Reading a nanobody interface on a Flavobacterium DUF7793 protein

The target is a DUF7793 domain-containing protein from Flavobacterium, possibly a single domain of it: MTELENEFIRFWIVDGILYSKFKREVNFDLDIIKKLIETRHAISNNVNQYWCYDVKEANEFPKECRDYADIHGQDFLFACALVINSHIQKFLFNTFLKLKKSKIPFQAFTDNEKAMEWLMEIKAKNES

The starting binder is a nanobody (VHH): EVQLVESGGGLVQAGGSLRLSCVASGILVEDNIVAWYRQPPGNERDWVATIIADKPEYADSVKGRFTVSRDNAKNTLYLQMNSLEPEDTATYYCWDLWTKIWGQGTLVTVSS

Structure prediction before any mutation:
Amino acid sequence: MTELENEFIRFWIVDGILYSKFKREVNFDLDIIKKLIETRHAISNNVNQYWCYDVKEANEFPKECRDYADIHGQDFLFACALVINSHIQKFLFNTFLKLKKSKIPFQAFTDNEKAMEWLMEIKAKNES
Amino acid sequence: EVQLVESGGGLVQAGGSLRLSCVASGILVEDNIVAWYRQPPGNERDWVATIIADKPEYADSVKGRFTVSRDNAKNTLYLQMNSLEPEDTATYYCWDLWTKIWGQGTLVTVSS
Repeated sequence: MTELENEFIRFWIVDGILYSKFKREVNFDLDIIKKLIETRHAISNNVNQYWCYDVKEANEFPKECRDYADIHGQDFLFACALVINSHIQKFLFNTFLKLKKSKIPFQAFTDNEKAMEWLMEIKAKNES
Repeated sequence: EVQLVESGGGLVQAGGSLRLSCVASGILVEDNIVAWYRQPPGNERDWVATIIADKPEYADSVKGRFTVSRDNAKNTLYLQMNSLEPEDTATYYCWDLWTKIWGQGTLVTVSS
């Protein structure tokens, strides 16, 4: 399976990178974060992914969703590049990610090409 | 509705001090990442200070002079600004990472 979507997000795999794009603006609640993780796990099919996670259409991410994602959101991942629309957000996200000490490499970018390059570097290292 | 409201700005002499407040509603400051930014006249907004995982972080230009803190009971983020310089003149804003909401800003003017 190389493509899967639900009512608010589309996932697809190209050249060993998992991409996603929200189909509309999203304010997260528990139902949405649960469905997102479930759909990502389904397309992952027990294979760890390099995820280019575009969050430009995601607005609110409340604490209960953050807590849920901390527990359930890192399975089946080698790395995640978070693609955001603002240099203001990028600095704080990267500072937060550094202090959070994720199980996997996790980094924010404002440029899709740089996010892909970073994921490809990790992938090349892991597969060599 | 999420709101962030800054206050405490004003005119101060170089070498002086001010304390800014950012009162939040619709979110808890302790559950979010609320940061101080500033916009000098005619310039872009620059990050100043924030608290992440109970640890304060500062821009190099303000280290040792500014202190960020919060009062969870008042749902308020503070910025204590000491040894103020004319280069600190700016509109000061608070901003929340998770909701992307800006406050209205409070003007700080430092005269020589």

The site on the target is a largely hydrophobic helical surface formed by I88, Q89, F91, L92, F93, T95, F96, L99 and K100, together with a loop from A58 to F61 and the helical residues K63 and R66. Numbering is sequential along each chain rather than by an antibody scheme. All structures here are predictions, and every effect is computed at their interfaces, not measured. Each mutant carries one replacement in the binder and is compared with the working design, the best one so far.

We begin with K100->H in CDR3. The binder's lysine hydrogen-bonds to the backbone of target A58 and lies against target Q89. Predicted affinity is about the same, so lysine stays. Histidine gives up both contacts and meets target N59 instead, which suggests that the original hydrogen bond is either dispensable or compensated.

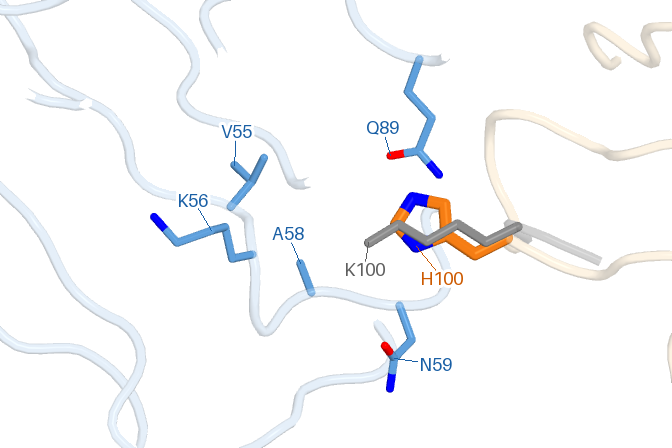
K100->H near target A58, N59 and Q89, with the old side chain in gray, the new one in orange and target residues in blue. Each close-up shows one of several predicted models, with close polar atoms joined by dashes; the text follows the consensus of the predictions, so the two can differ.

A35->V alters a CDR1 alanine that rests against target L92. The replacement is computed to be favorable, and V35 enters the working design. Valine itself only grazes L92, but its surroundings shift: binder I52 gains L92, binder W47 gains I88 and binder K100 gains N59, while binder Y37 loses its packing with I88, and binder W47 and W95 lose L92. The benefit may come from this resettling of the interface more than from any direct contact.

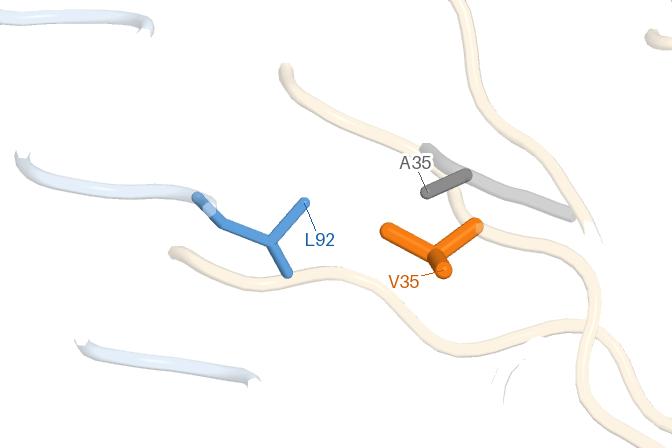
A35->V beside target L92.

L97->Q changes a CDR3 leucine that touches target Q89, L92 and F93. Predicted affinity decreases sharply. Glutamine retains only L92. Its polar amide is probably a poor match for a place bordered by leucine and phenylalanine, where it would shed water without finding a hydrogen-bond partner.

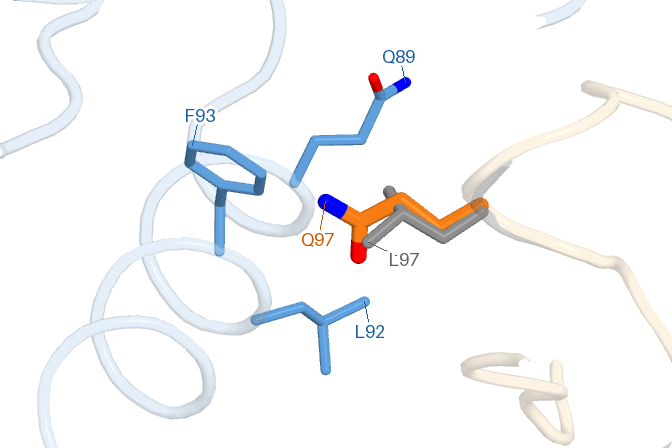
L97->Q with target Q89, L92 and F93.

W95->M replaces the tryptophan at the start of CDR3, whose ring lies against target Q89. Predicted affinity is lower. Methionine hardly reaches Q89, and although binder V35 and W47 gain contact with L92, a slender, flexible chain seems unable to stand in for the broad, rigid ring.

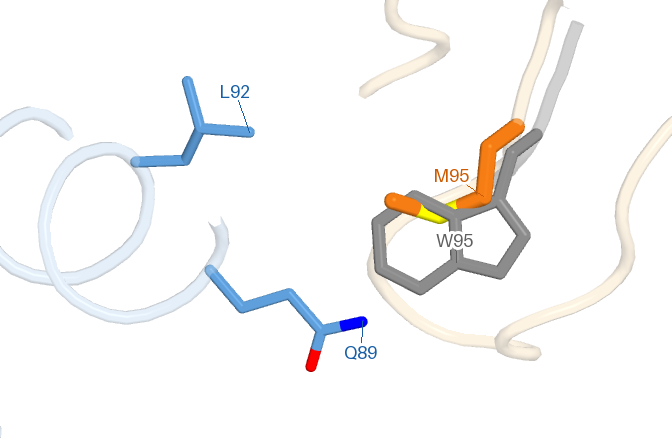
W95->M near target Q89 and L92.

In CDR1, N32->Y replaces an asparagine that just brushes target R66. Predicted affinity is essentially unchanged, and asparagine is kept. Tyrosine lies against target P62 and K63 and hydrogen-bonds to the K63 backbone, and binder V35 and T50 gain L92. However, binder I52 loses F96 and binder A53 loses L99, so gains and losses plausibly cancel.

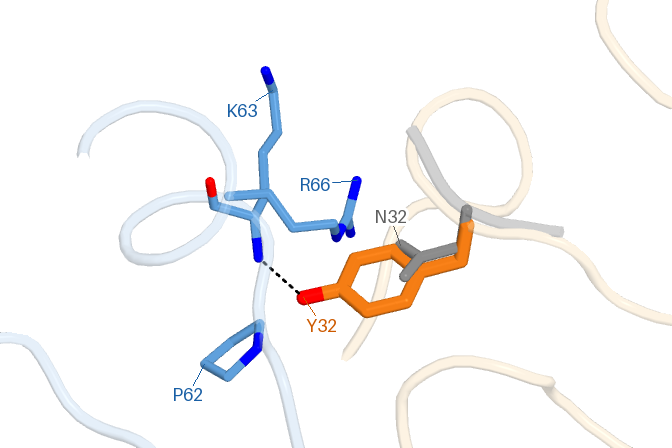
N32->Y with target P62, K63 and R66.

I52->T acts on a CDR2 isoleucine that spans target L92, T95, F96 and L99. This mutant is computed to be strongly unfavorable. Threonine holds only L99, and the neighboring binder A53 loses that residue, though binder V35 and T50 gain L92. Threonine is branched like isoleucine but smaller and polar, so it likely leaves this hydrophobic patch poorly covered.

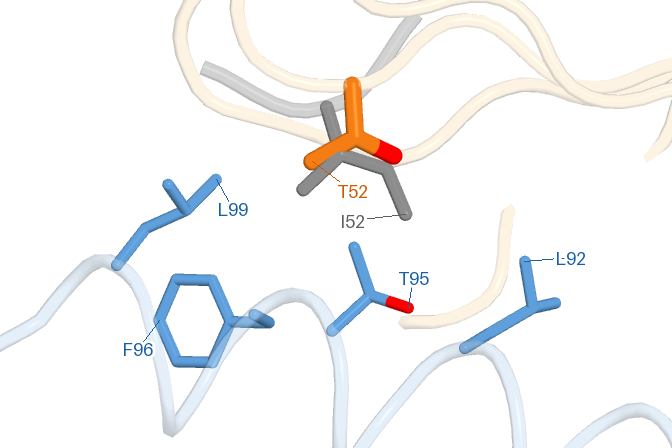
I52->T against target L92, T95, F96 and L99.

K100->F returns to the CDR3 lysine, which in the working design touches target N59. There is a large decrease in predicted affinity. Phenylalanine touches N59 too, so the contacts do not explain the result. One possibility is that a bulky nonpolar ring suits this polar edge badly.

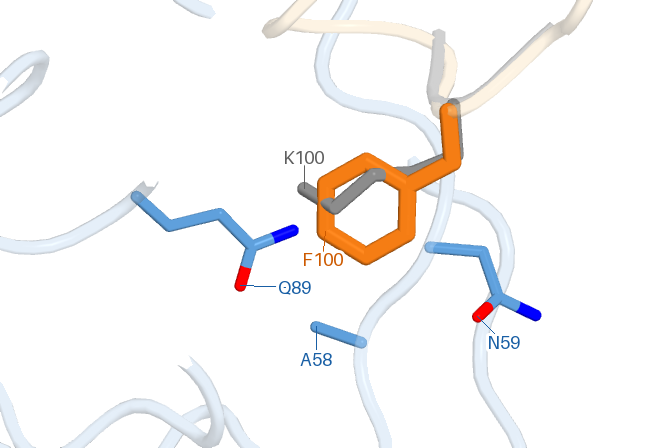
K100->F near target A58, N59 and Q89.

I52->V removes one carbon from the binder isoleucine that covers target L92, T95, F96 and L99. Predicted affinity decreases. Valine keeps T95 and F96 but misses both leucines. It does less harm than threonine, which suggests that hydrophobic character helps but that reach matters as well.

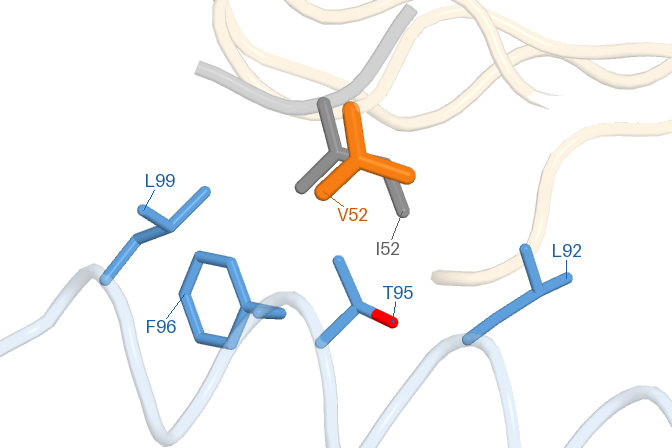
I52->V with target L92, T95, F96 and L99.

One position along CDR2, A53->F replaces an alanine that contacts only target L99. Predicted affinity increases, and F53 joins V35 in the working design. The ring meets F96, L99 and the target's own K100, while binder K55 gains L99 and binder V35 gains L92. Phenylalanine probably covers nonpolar surface that alanine leaves open, since even a lysine offers a hydrocarbon stem for a ring to lean on.

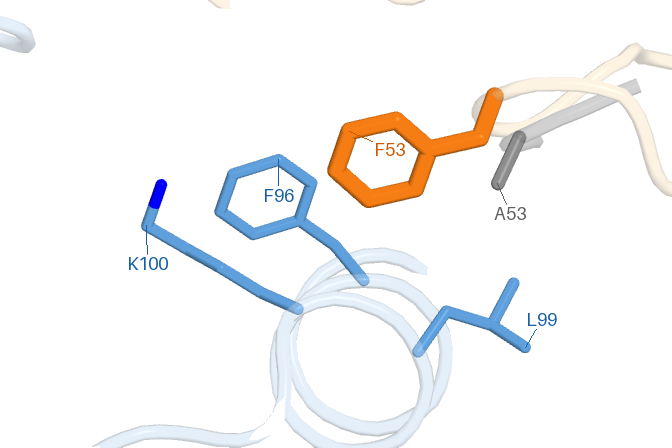
A53->F beside target F96, L99 and K100.

I52->L swaps the binder isoleucine, still touching target L92, T95, F96 and L99, for its isomer. Predicted affinity is much lower. Leucine keeps only T95, and binder L97 loses L92. The two side chains are alike in size and hydrophobicity, so shape is the likely cause: isoleucine branches at the first side-chain carbon, leucine at the second.

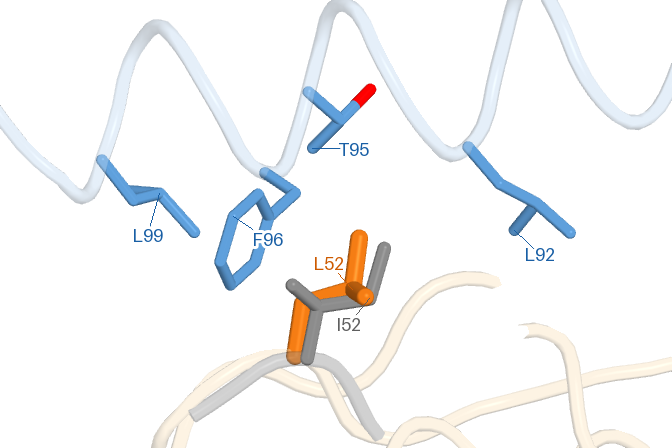
I52->L with target L92, T95, F96 and L99.

L97->V shortens the CDR3 leucine that bridges target Q89, L92 and F93. The change is computed to be unfavorable. Valine touches F93 alone, and binder V35 loses L92. The penalty is smaller than with glutamine, as we might expect if valine has suitable chemistry but too little length.

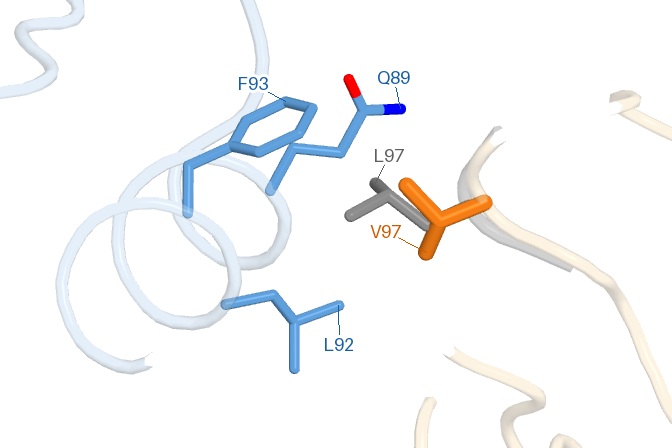
L97->V near target Q89, L92 and F93.

With K100->L, the binder lysine next to target N59 becomes an uncharged aliphatic residue. Predicted affinity is lower. Leucine keeps the N59 contact, so again the contacts give no explanation. Taken with the histidine and phenylalanine mutants, the result suggests that this position prefers a polar side chain.

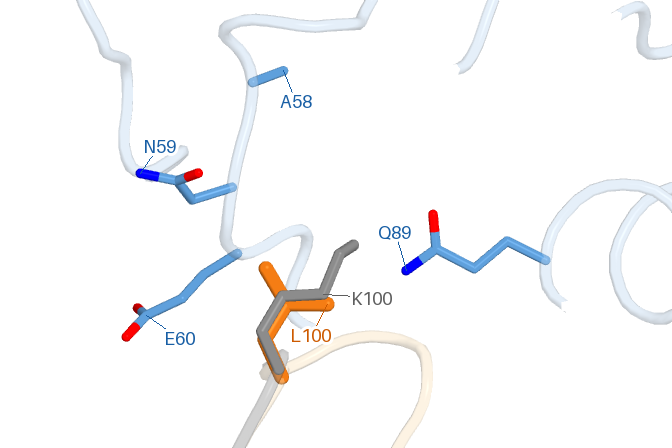
K100->L near target A58, N59, E60 and Q89.

I52->Y puts an aromatic ring in place of the binder isoleucine lying across target L92, T95, F96 and L99. Predicted affinity decreases steeply. Tyrosine keeps all four partners and adds a hydrogen bond to the L92 backbone, and binder Y37 regains I88. Yet binder F53 loses target K100, binder E57 loses F91 and binder L97 loses Q89. The larger ring may push its neighbors off the target, so a residue can look well connected while the interface as a whole suffers.

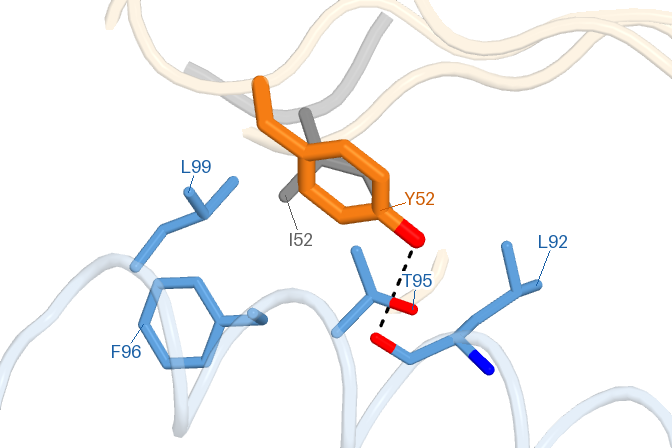
I52->Y against target L92, T95, F96 and L99.

L97->I moves the branch point of the binder leucine that contacts target Q89, L92 and F93. This is computed to be unfavorable. Isoleucine retains L92 and F93 but loses Q89, while binder W47 gains L92. None of the three replacements here reaches Q89, so leucine's particular shape appears to matter along with its hydrophobicity.

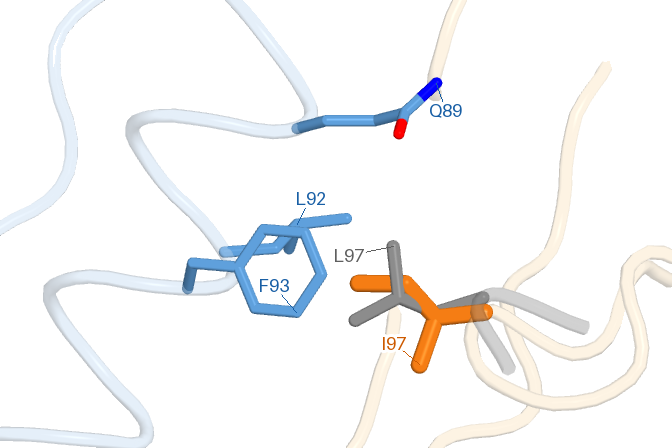
L97->I with target Q89, L92 and F93.

W98->H changes a CDR3 tryptophan that nestles among target F61, R66, F93 and F96 and forms a backbone-to-backbone hydrogen bond with F61. Predicted affinity is far lower. Histidine preserves that bond and the R66 contact but loses the packing with all three phenylalanines, and binder V35 loses L92. The large indole ring is probably what fills this aromatic pocket, and the backbone bond cannot make up for it.

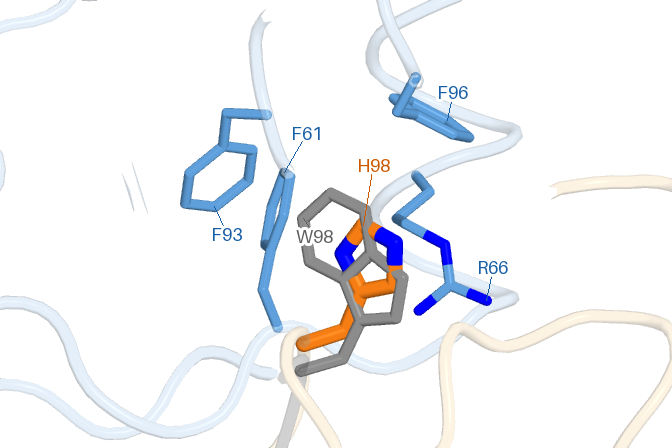
W98->H among target F61, R66, F93 and F96.

I33->F enlarges a CDR1 isoleucine that sits against target F96. The replacement is computed to be highly unfavorable. Phenylalanine keeps F96 and reaches L92, but binder I52 and L97 both lose L92. The ring seems to crowd out two residues that already fit well.

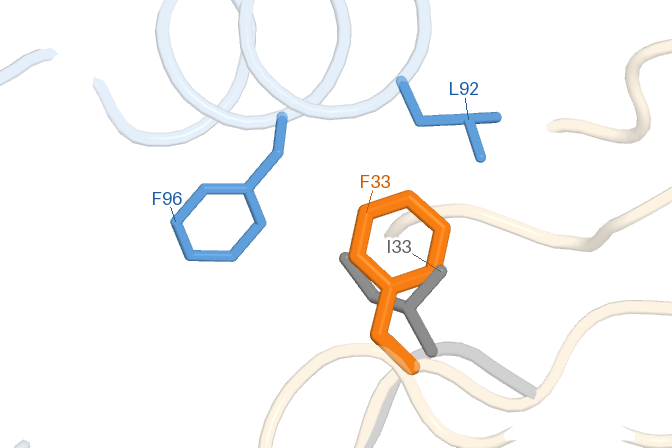
I33->F beside target L92 and F96.

The best design overall carries A35->V and A53->F. Its predicted affinity is much higher than that of the starting nanobody, and its interface is modelled with confidence.

Its sequence is: EVQLVESGGGLVQAGGSLRLSCVASGILVEDNIVVWYRQPPGNERDWVATIIFDKPEYADSVKGRFTVSRDNAKNTLYLQMNSLEPEDTATYYCWDLWTKIWGQGTLVTVSS

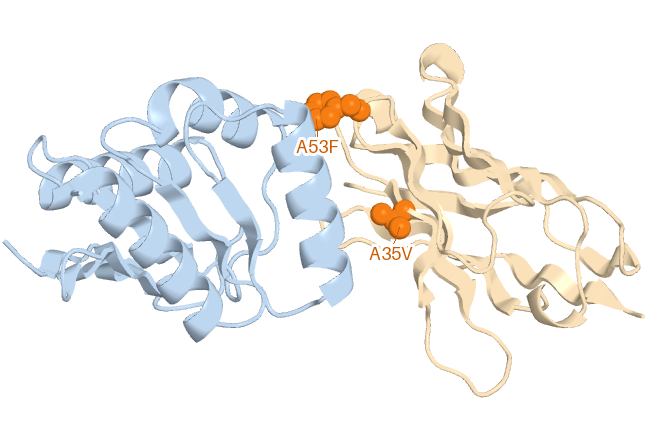
The whole final complex, with the target in pale blue, the binder in pale orange and the side chains that differ from the start as orange spheres.

What the predictions favor on this target is close, shape-matched hydrophobic cover of the helix around L92, F93, F96 and L99. In the binder, that means isoleucine at 52 along the helix, leucine at 97 across target Q89, L92 and F93, and tryptophan at 98 in the pocket formed by target F61, R66, F93 and F96. Around this core, they favor tryptophan at binder position 95, compact branched side chains at 33 and 35, and phenylalanine at 53, where there appears to be room toward target L99 and K100. Binder position 100 does best with a polar residue, lysine or histidine, while 32 tolerates either asparagine or tyrosine.

The predictions argue against smaller or more polar side chains at binder positions 52, 97 and 98, against large rings at 33 and 52, and against nonpolar residues at 100. Even exchanging leucine and isoleucine is computed to be costly at 52 and 97, and a new contact should always be weighed against what its neighbors lose.